# Mutating a minibinder against a bacterial ester cyclase

The target is a bacterial ester cyclase, possibly one domain of the full protein.

Target sequence: MTSYFKAIRSAFDDRSIRRGIIIAEGQLVACQTWIEGTFVREFTMSPAGPLPPNGRRVIFDLINIFRFDDQGRLVEEWVRTDYRSFLRQLGAEGR

Starting binder: MSEEEAEEYFRQMTEASLNGDDDRYVELAKEYREKQGGNPNAPLPDPQRPGESFEERIDRLIRLLWRIR

A model of the two together, with the target as the first chain:
Amino acid sequence: MTSYFKAIRSAFDDRSIRRGIIIAEGQLVACQTWIEGTFVREFTMSPAGPLPPNGRRVIFDLINIFRFDDQGRLVEEWVRTDYRSFLRQLGAEGR
Amino acid sequence: MSEEEAEEYFRQMTEASLNGDDDRYVELAKEYREKQGGNPNAPLPDPQRPGESFEERIDRLIRLLWRIR
Repeated sequence: MTSYFKAIRSAFDDRSIRRGIIIAEGQLVACQTWIEGTFVREFTMSPAGPLPPNGRRVIFDLINIFRFDDQGRLVEEWVRTDYRSFLRQLGAEGR
Repeated sequence: MSEEEAEEYFRQMTEASLNGDDDRYVELAKEYREKQGGNPNAPLPDPQRPGESFEERIDRLIRLLWRIR
């Protein structure tokens, strides 16, 4: 288990998830995802090193790709995000 | 983990999913992946739920995967 996702869950309160566009082709599904949370505890695993909380509502903007097999099992997940926007919202730009 | 143990995890995860028992599904999925050497891409069952649309299925998967990771 990666400590990055655990660190995210530990640093943010009132988390919510929204989905936007869904595109499906064969056994692949791609979608737009927004994960929101209030930054209220130290984020120890940020890309810029540990960051103190700033109390702001932060939006974690993602593109997900899911792969399914012939039996309908989820066999792969690919996730990408705009880390520049993320770090800016965390207050890391001036560091 | 033995083949029999892995099959039992899949059966229980499938049952939890079809019953709408998300907490149980997440718990089982975490245990299963840990026993697979912590593989974050170890396959997970996602049976079709009666009356669930494609969009609802994906929304559910996104929500549950964030809890599993």

All structures and binding effects described here come from computation, and none has been measured.

## Step 1: R57F

R57F comes out far behind the starting design, our first baseline, in the prediction. Arg57, in the binder's third helix, hydrogen-bonds to the backbone of target Gly72. A phenyl ring cannot make that bond, which may be why the variant has no reliable docking position.

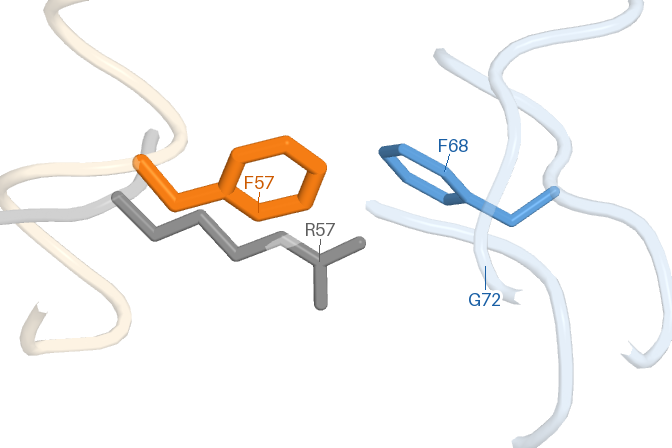
R57F beside target Phe68 and Gly72, with the old side chain in gray, the new one in orange and target residues in blue. Here and below, any dashes link polar atoms that lie close in one sampled model; the description keeps to bonds found in a majority of the models.

## Step 2: E55L and I62V

With E55L and I62V, computed binding drops sharply. In the binder's third helix, Glu55 rests on target Ile22, and Ile62 sits against target Ile17, Arg19 and Phe66. Valine may underfill that space, but the model cannot place the variant with confidence, and either mutation could be responsible.

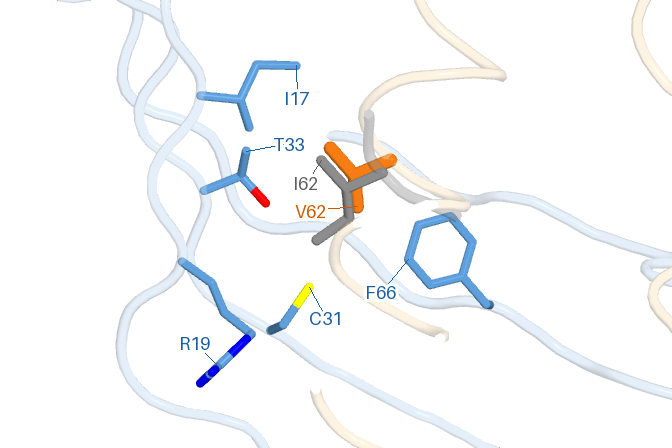
I62V among target Ile17, Arg19, Cys31, Thr33 and Phe66.

## Step 3: W66G

W66G scores far below the baseline. Near the end of the third helix, binder Trp66 fills a hydrophobic pocket lined by target Phe5, Ile8, Ile17, Ile35, Phe60 and Leu62, while its backbone hydrogen-bonds to target Arg9. Glycine would leave the pocket empty and favors helices poorly, so it is plausible that no convincing complex emerges.

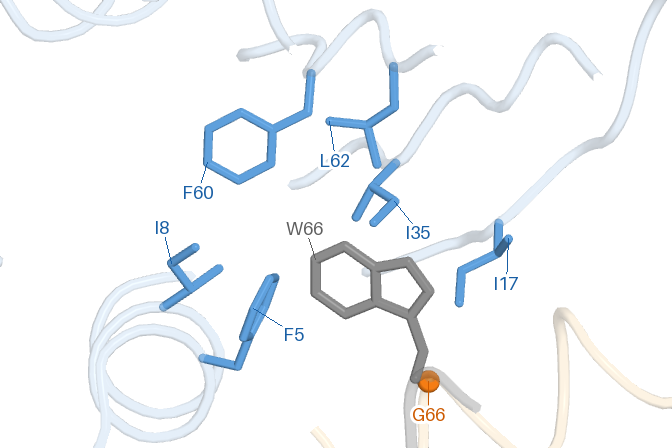
W66G with target Phe5, Ile8, Ile17, Ile35, Phe60 and Leu62.

## Step 4: D46E and E55M

The pair D46E and E55M comes out behind in the prediction. Binder Asp46, in a loop, only grazes target Phe68 and Gly72, and glutamate lengthens it while keeping the charge. Methionine removes the charge of binder Glu55 beside target Ile22. The resulting placement is too uncertain for contacts to explain the loss.

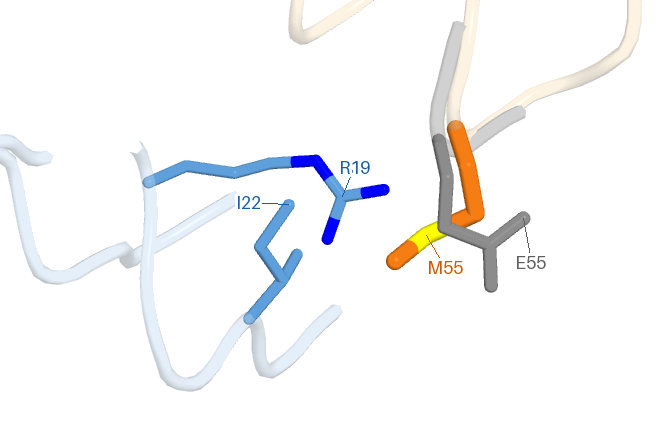
E55M next to target Arg19 and Ile22.

## Step 5: F54L and E55L

Computed binding goes down with F54L and E55L. Binder Phe54, in the third helix, covers a hydrophobic strand surface formed by target Ile22, Ala24 and Val29, which leucine hardly reaches. Binder Leu55 touches target Arg19 as well as Ile22, and binder Ile58 picks up target Phe66. These gains may not repay the lost ring, though the two mutations cannot be separated.

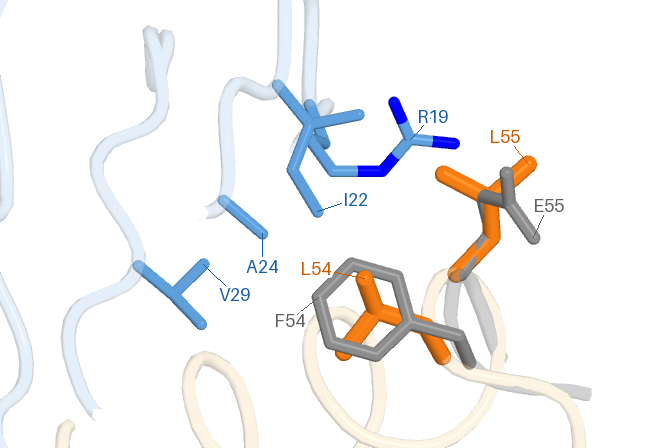
F54L and E55L over target Arg19, Ile22, Ala24 and Val29.

## Step 6: P45L and E55Q

Together, P45L and E55Q score below the baseline. Binder Pro45 just brushes target Arg73, but its ring may stiffen the loop. Glutamine keeps the shape of binder Glu55, next to target Ile22, without the charge. Lost rigidity or lost charge could matter, and no dependable pose is available to tell them apart.

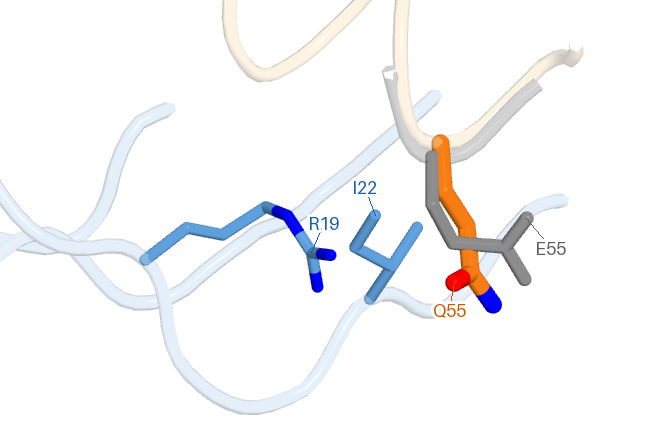
E55Q alongside target Arg19 and Ile22.

## Step 7: A42L and I62Y

A42L with I62Y falls far behind in the prediction. The binder's loop residue Ala42 makes only glancing contact with target Leu74, while binder Ile62 is already nestled against target Ile17, Arg19 and Phe66. Both replacements add bulk and tyrosine adds a hydroxyl, so crowding could explain why the variant docks unconvincingly.

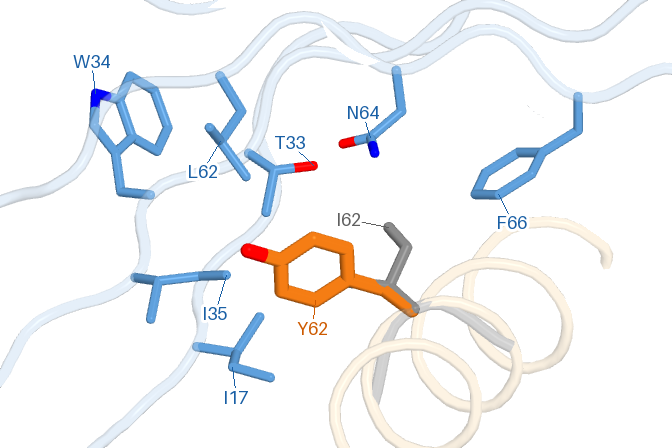
I62Y overlaid on the baseline's pose, with target Ile17, Thr33, Ile35, Leu62 and Phe66 among the residues drawn.

## Step 8: E55M and I68Y

E55M and I68Y send computed binding far down, leaving the binder's position uncertain. Methionine again replaces binder Glu55 beside target Ile22, and Ile68, at the end of the binder's third helix, has no lasting contact with the target. The contacts do not explain a loss this large.

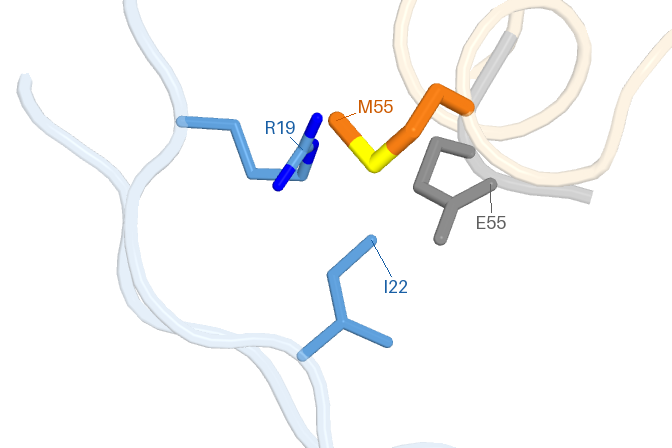
E55M overlaid on the baseline's pose, near target Arg19 and Ile22.

## Step 9: F10N and W66F

F10N and W66F come out ahead in the prediction and are carried into a new baseline. In the binder's first helix, Phe10 leans on target Arg73, a contact that asparagine mostly gives up.

The new binder Phe66 keeps target Phe5, Ile8, Ile17 and Ile35, along with the backbone bond to Arg9. It loses the deeper reach of the larger ring to target Phe60 and Leu62 but now lies against Arg9 and Arg15. Binder Leu61 also gains target Leu74. The smaller ring may seat better, although this step alone cannot assign the credit.

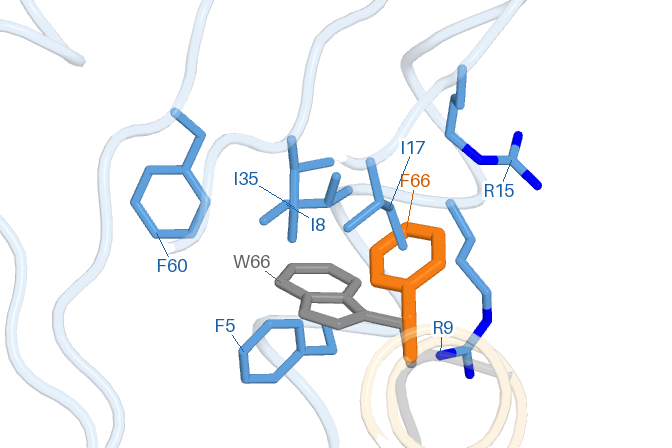
W66F with target Phe5, Ile8, Arg9, Arg15, Ile17, Ile35 and Phe60.

## Step 10: F66L

On its own, F66L scores far below the baseline. Binder Phe66 spans the pocket from target Phe5 and Ile8 to Ile17 and Ile35, and the leucine variant finds no trustworthy pose. Hydrophobicity alone seems insufficient here, and the pocket probably needs the broad, flat face of a ring.

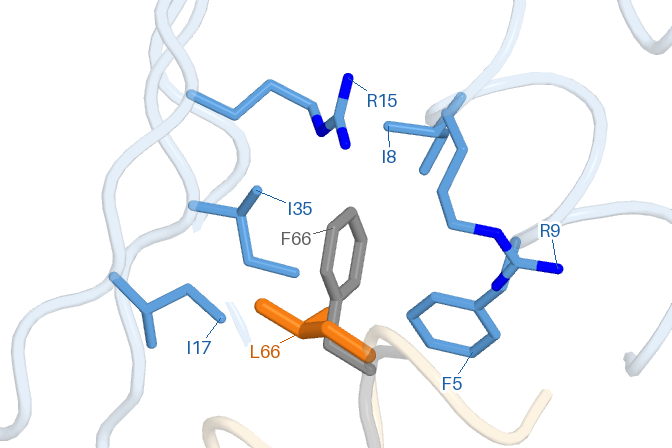
F66L overlaid on the baseline's pose, among target Phe5, Ile8, Arg9, Arg15, Ile17 and Ile35.

## Step 11: G38N and R69Q

Computed binding goes up with G38N and R69Q, and both join the baseline. Binder position 38 lies in a loop and has no steady target contact with either residue. At the binder's C-terminus, glutamine trades the salt bridge from Arg69 to target Glu77 for a hydrogen bond, keeping the contact with target Phe5 and the backbone bond to Arg9.

Removing a positive charge near target Arg9 may help, but so might a less flexible loop at binder position 38.

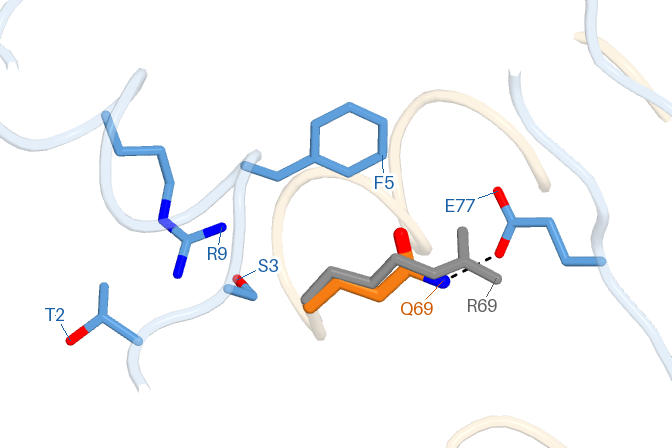
R69Q with target Thr2, Ser3, Phe5, Arg9 and Glu77.

## Step 12: N41M and I62W

The combination of N41M and I62W lands far behind in the prediction, with no settled placement. The binder's loop residue Asn41 rests on target Glu76 and hydrogen-bonds to the backbone of Glu77, a bond methionine's side chain cannot replace. Tryptophan may also be too large for the space binder Ile62 occupies against target Arg19 and Phe66.

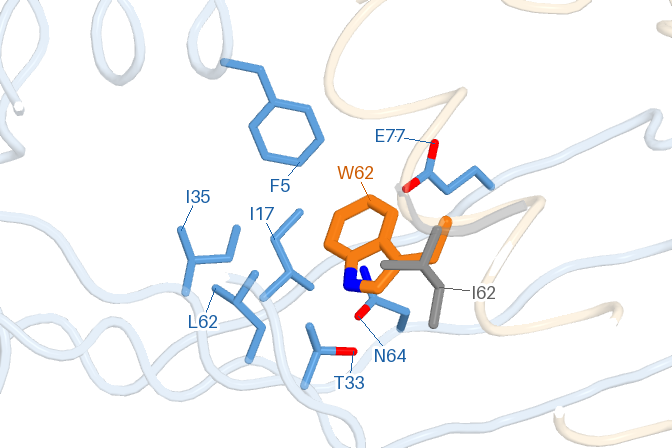
I62W with target Phe5, Ile17, Thr33, Ile35, Leu62, Asn64 and Glu77.

## Step 13: F54M and Q69N

F54M plus Q69N scores below the baseline. Binder Met54 keeps target Ile22 but loses Ala24 and Val29, whereas binder Asn69 preserves glutamine's contacts.

Elsewhere, binder Asp46 gains a backbone bond to target Gly72, binder Arg57 meets target Phe68, and binder Ile58 meets target Phe66. Binder Asn41, however, loses its bond to target Glu77. As in step 5, thinner coverage at position 54 is a plausible cause that is not tested alone.

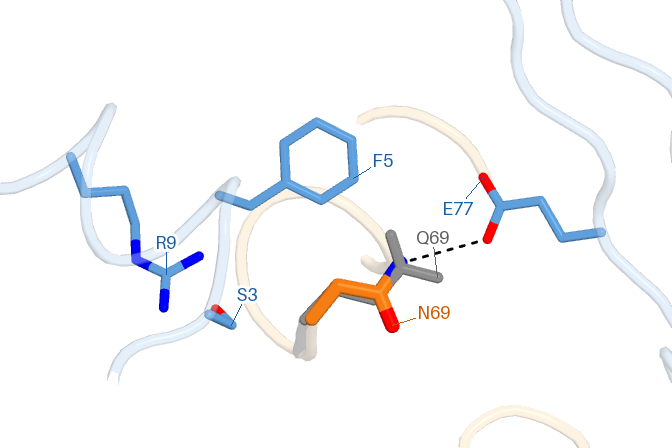
Q69N near target Ser3, Phe5, Arg9 and Glu77.

## Step 14: D46H

D46H comes out ahead in the prediction and becomes part of the baseline. Binder Asp46 only skims target Phe68, Gly72 and Arg73. Histidine settles against Phe68, and its backbone hydrogen-bonds to that of Gly72. This single mutation owns the gain, probably because a largely neutral ring suits an aromatic neighbor better than a carboxylate does.

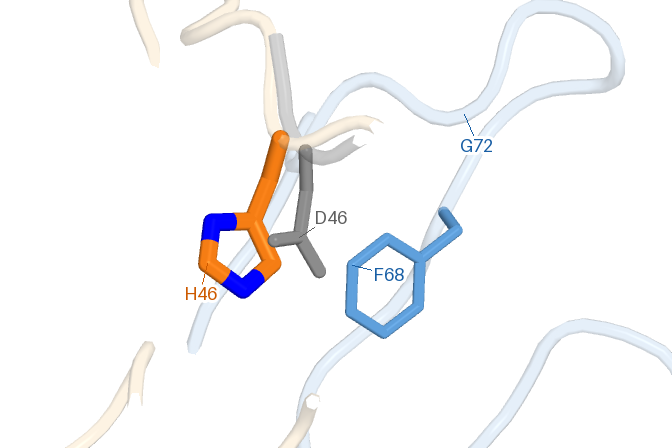
D46H beside target Phe68 and Gly72.

## Step 15: F66W

Restoring tryptophan with F66W makes computed binding go down. Binder Trp66 retains target Phe5, Ile8, Ile17 and Ile35 and the backbone bond to Arg9, but lacks phenylalanine's packing against target Arg9 and Arg15. This isolates a preference for phenylalanine in the current baseline and suggests that W66F contributed in step 9.

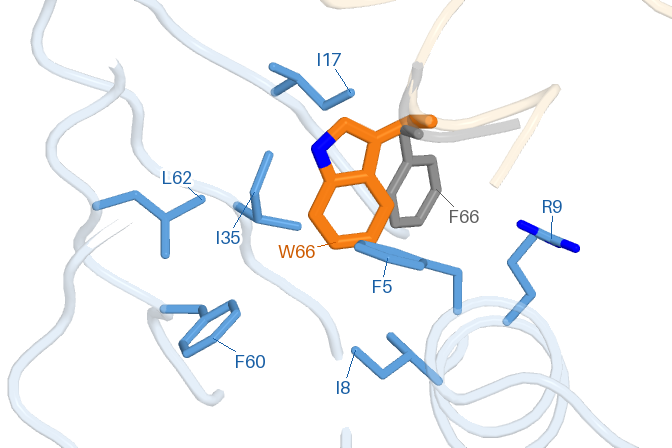
F66W with target Phe5, Ile8, Arg9, Ile17, Ile35, Phe60 and Leu62.

## Step 16: N41V and F66L

N41V and F66L score far below the baseline. Binder Val41 loses asparagine's hold on target Glu76 and Glu77. Binder Leu66 keeps only target Ile17 and the backbone bond to Arg9, and binder Gln69 slips off target Phe5. The poorly filled pocket fits the result for F66L alone, while the cost of N41V remains unknown.

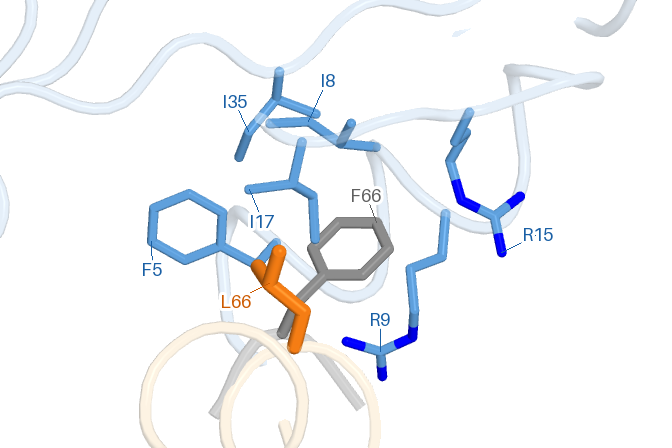
F66L among target Phe5, Ile8, Arg9, Arg15, Ile17 and Ile35.

## Step 17: L44W and L61Y

With L44W and L61Y, computed binding falls steeply, and the model offers no credible complex. The binder's loop residue Leu44 makes a backbone-to-backbone hydrogen bond with target Leu74. Binder Leu61, in the third helix, fits against target Phe66, Phe68 and Leu74. Either larger ring could disrupt this close approach.

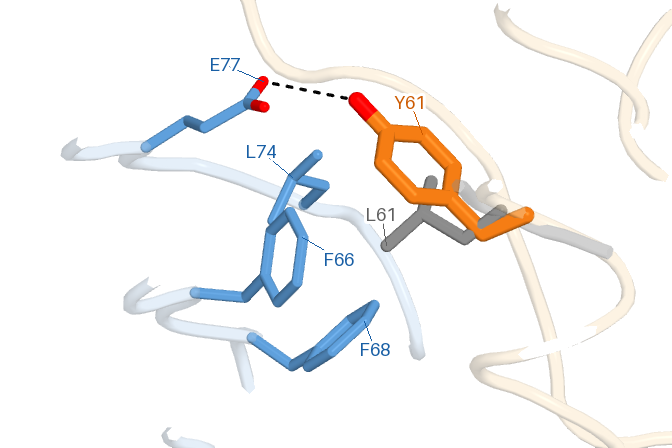
L61Y with target Phe66, Phe68, Leu74 and Glu77.

## Step 18: L44V

L44V comes out behind in the prediction. Binder Val44 keeps the backbone bond to target Leu74 and even adds packing against it, so the contacts do not account for the decline. Valine's branching close to the backbone might alter the loop's preferred shape.

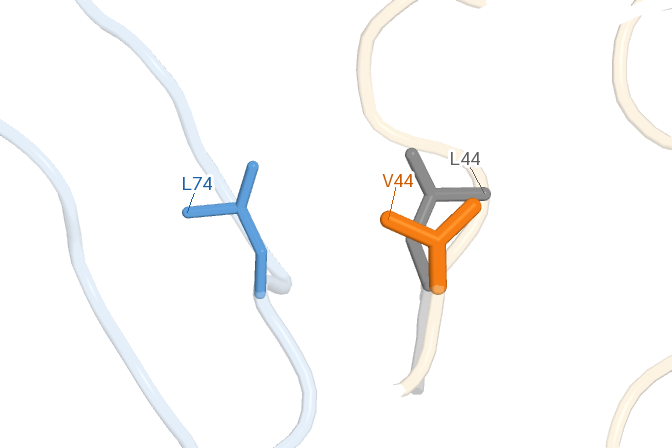
L44V next to target Leu74.

## The final design

The best design is the baseline from step 14, which carries F10N, G38N, D46H, W66F and R69Q. It scores far above the start, and its predicted interface is confident.

Final binder: MSEEEAEEYNRQMTEASLNGDDDRYVELAKEYREKQGNNPNAPLPHPQRPGESFEERIDRLIRLLFRIQ

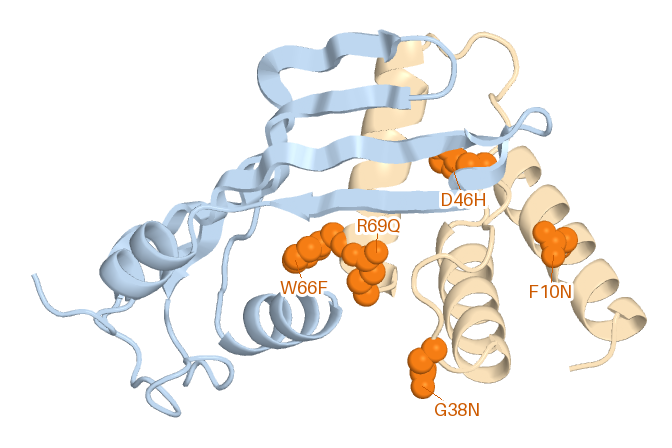
The whole final complex, with the target in pale blue, the binder in pale orange and side chains that differ from the start as orange spheres.

## What this target wants

The predictions favor an aromatic ring at binder position 66, in the pocket around target Phe5, Ile8, Ile17 and Ile35. Phenylalanine does best, tryptophan less well, and leucine and glycine far worse. Single mutations also support histidine at binder position 46 against target Phe68, arginine at 57 to bond with target Gly72, and leucine over valine at 44.

Along the third helix, the favored designs lay binder Phe54, Ile58, Leu61, Ile62 and Leu65 across the target's strands, with binder Asp59 forming a salt bridge to target Arg19. At the edge, binder Asn41 and Gln69 offer neutral amides to target Glu77. The evidence here is weaker, since these positions are changed only in pairs or not at all.

The predictions argue against removing the rings at binder positions 54 and 66 or replacing the hydrogen-bonding side chains at 41 and 57 with hydrophobic ones. Large aromatics at 61 or 62, valine at 62 and replacements for Glu55 are also best avoided, though each appears only alongside another mutation.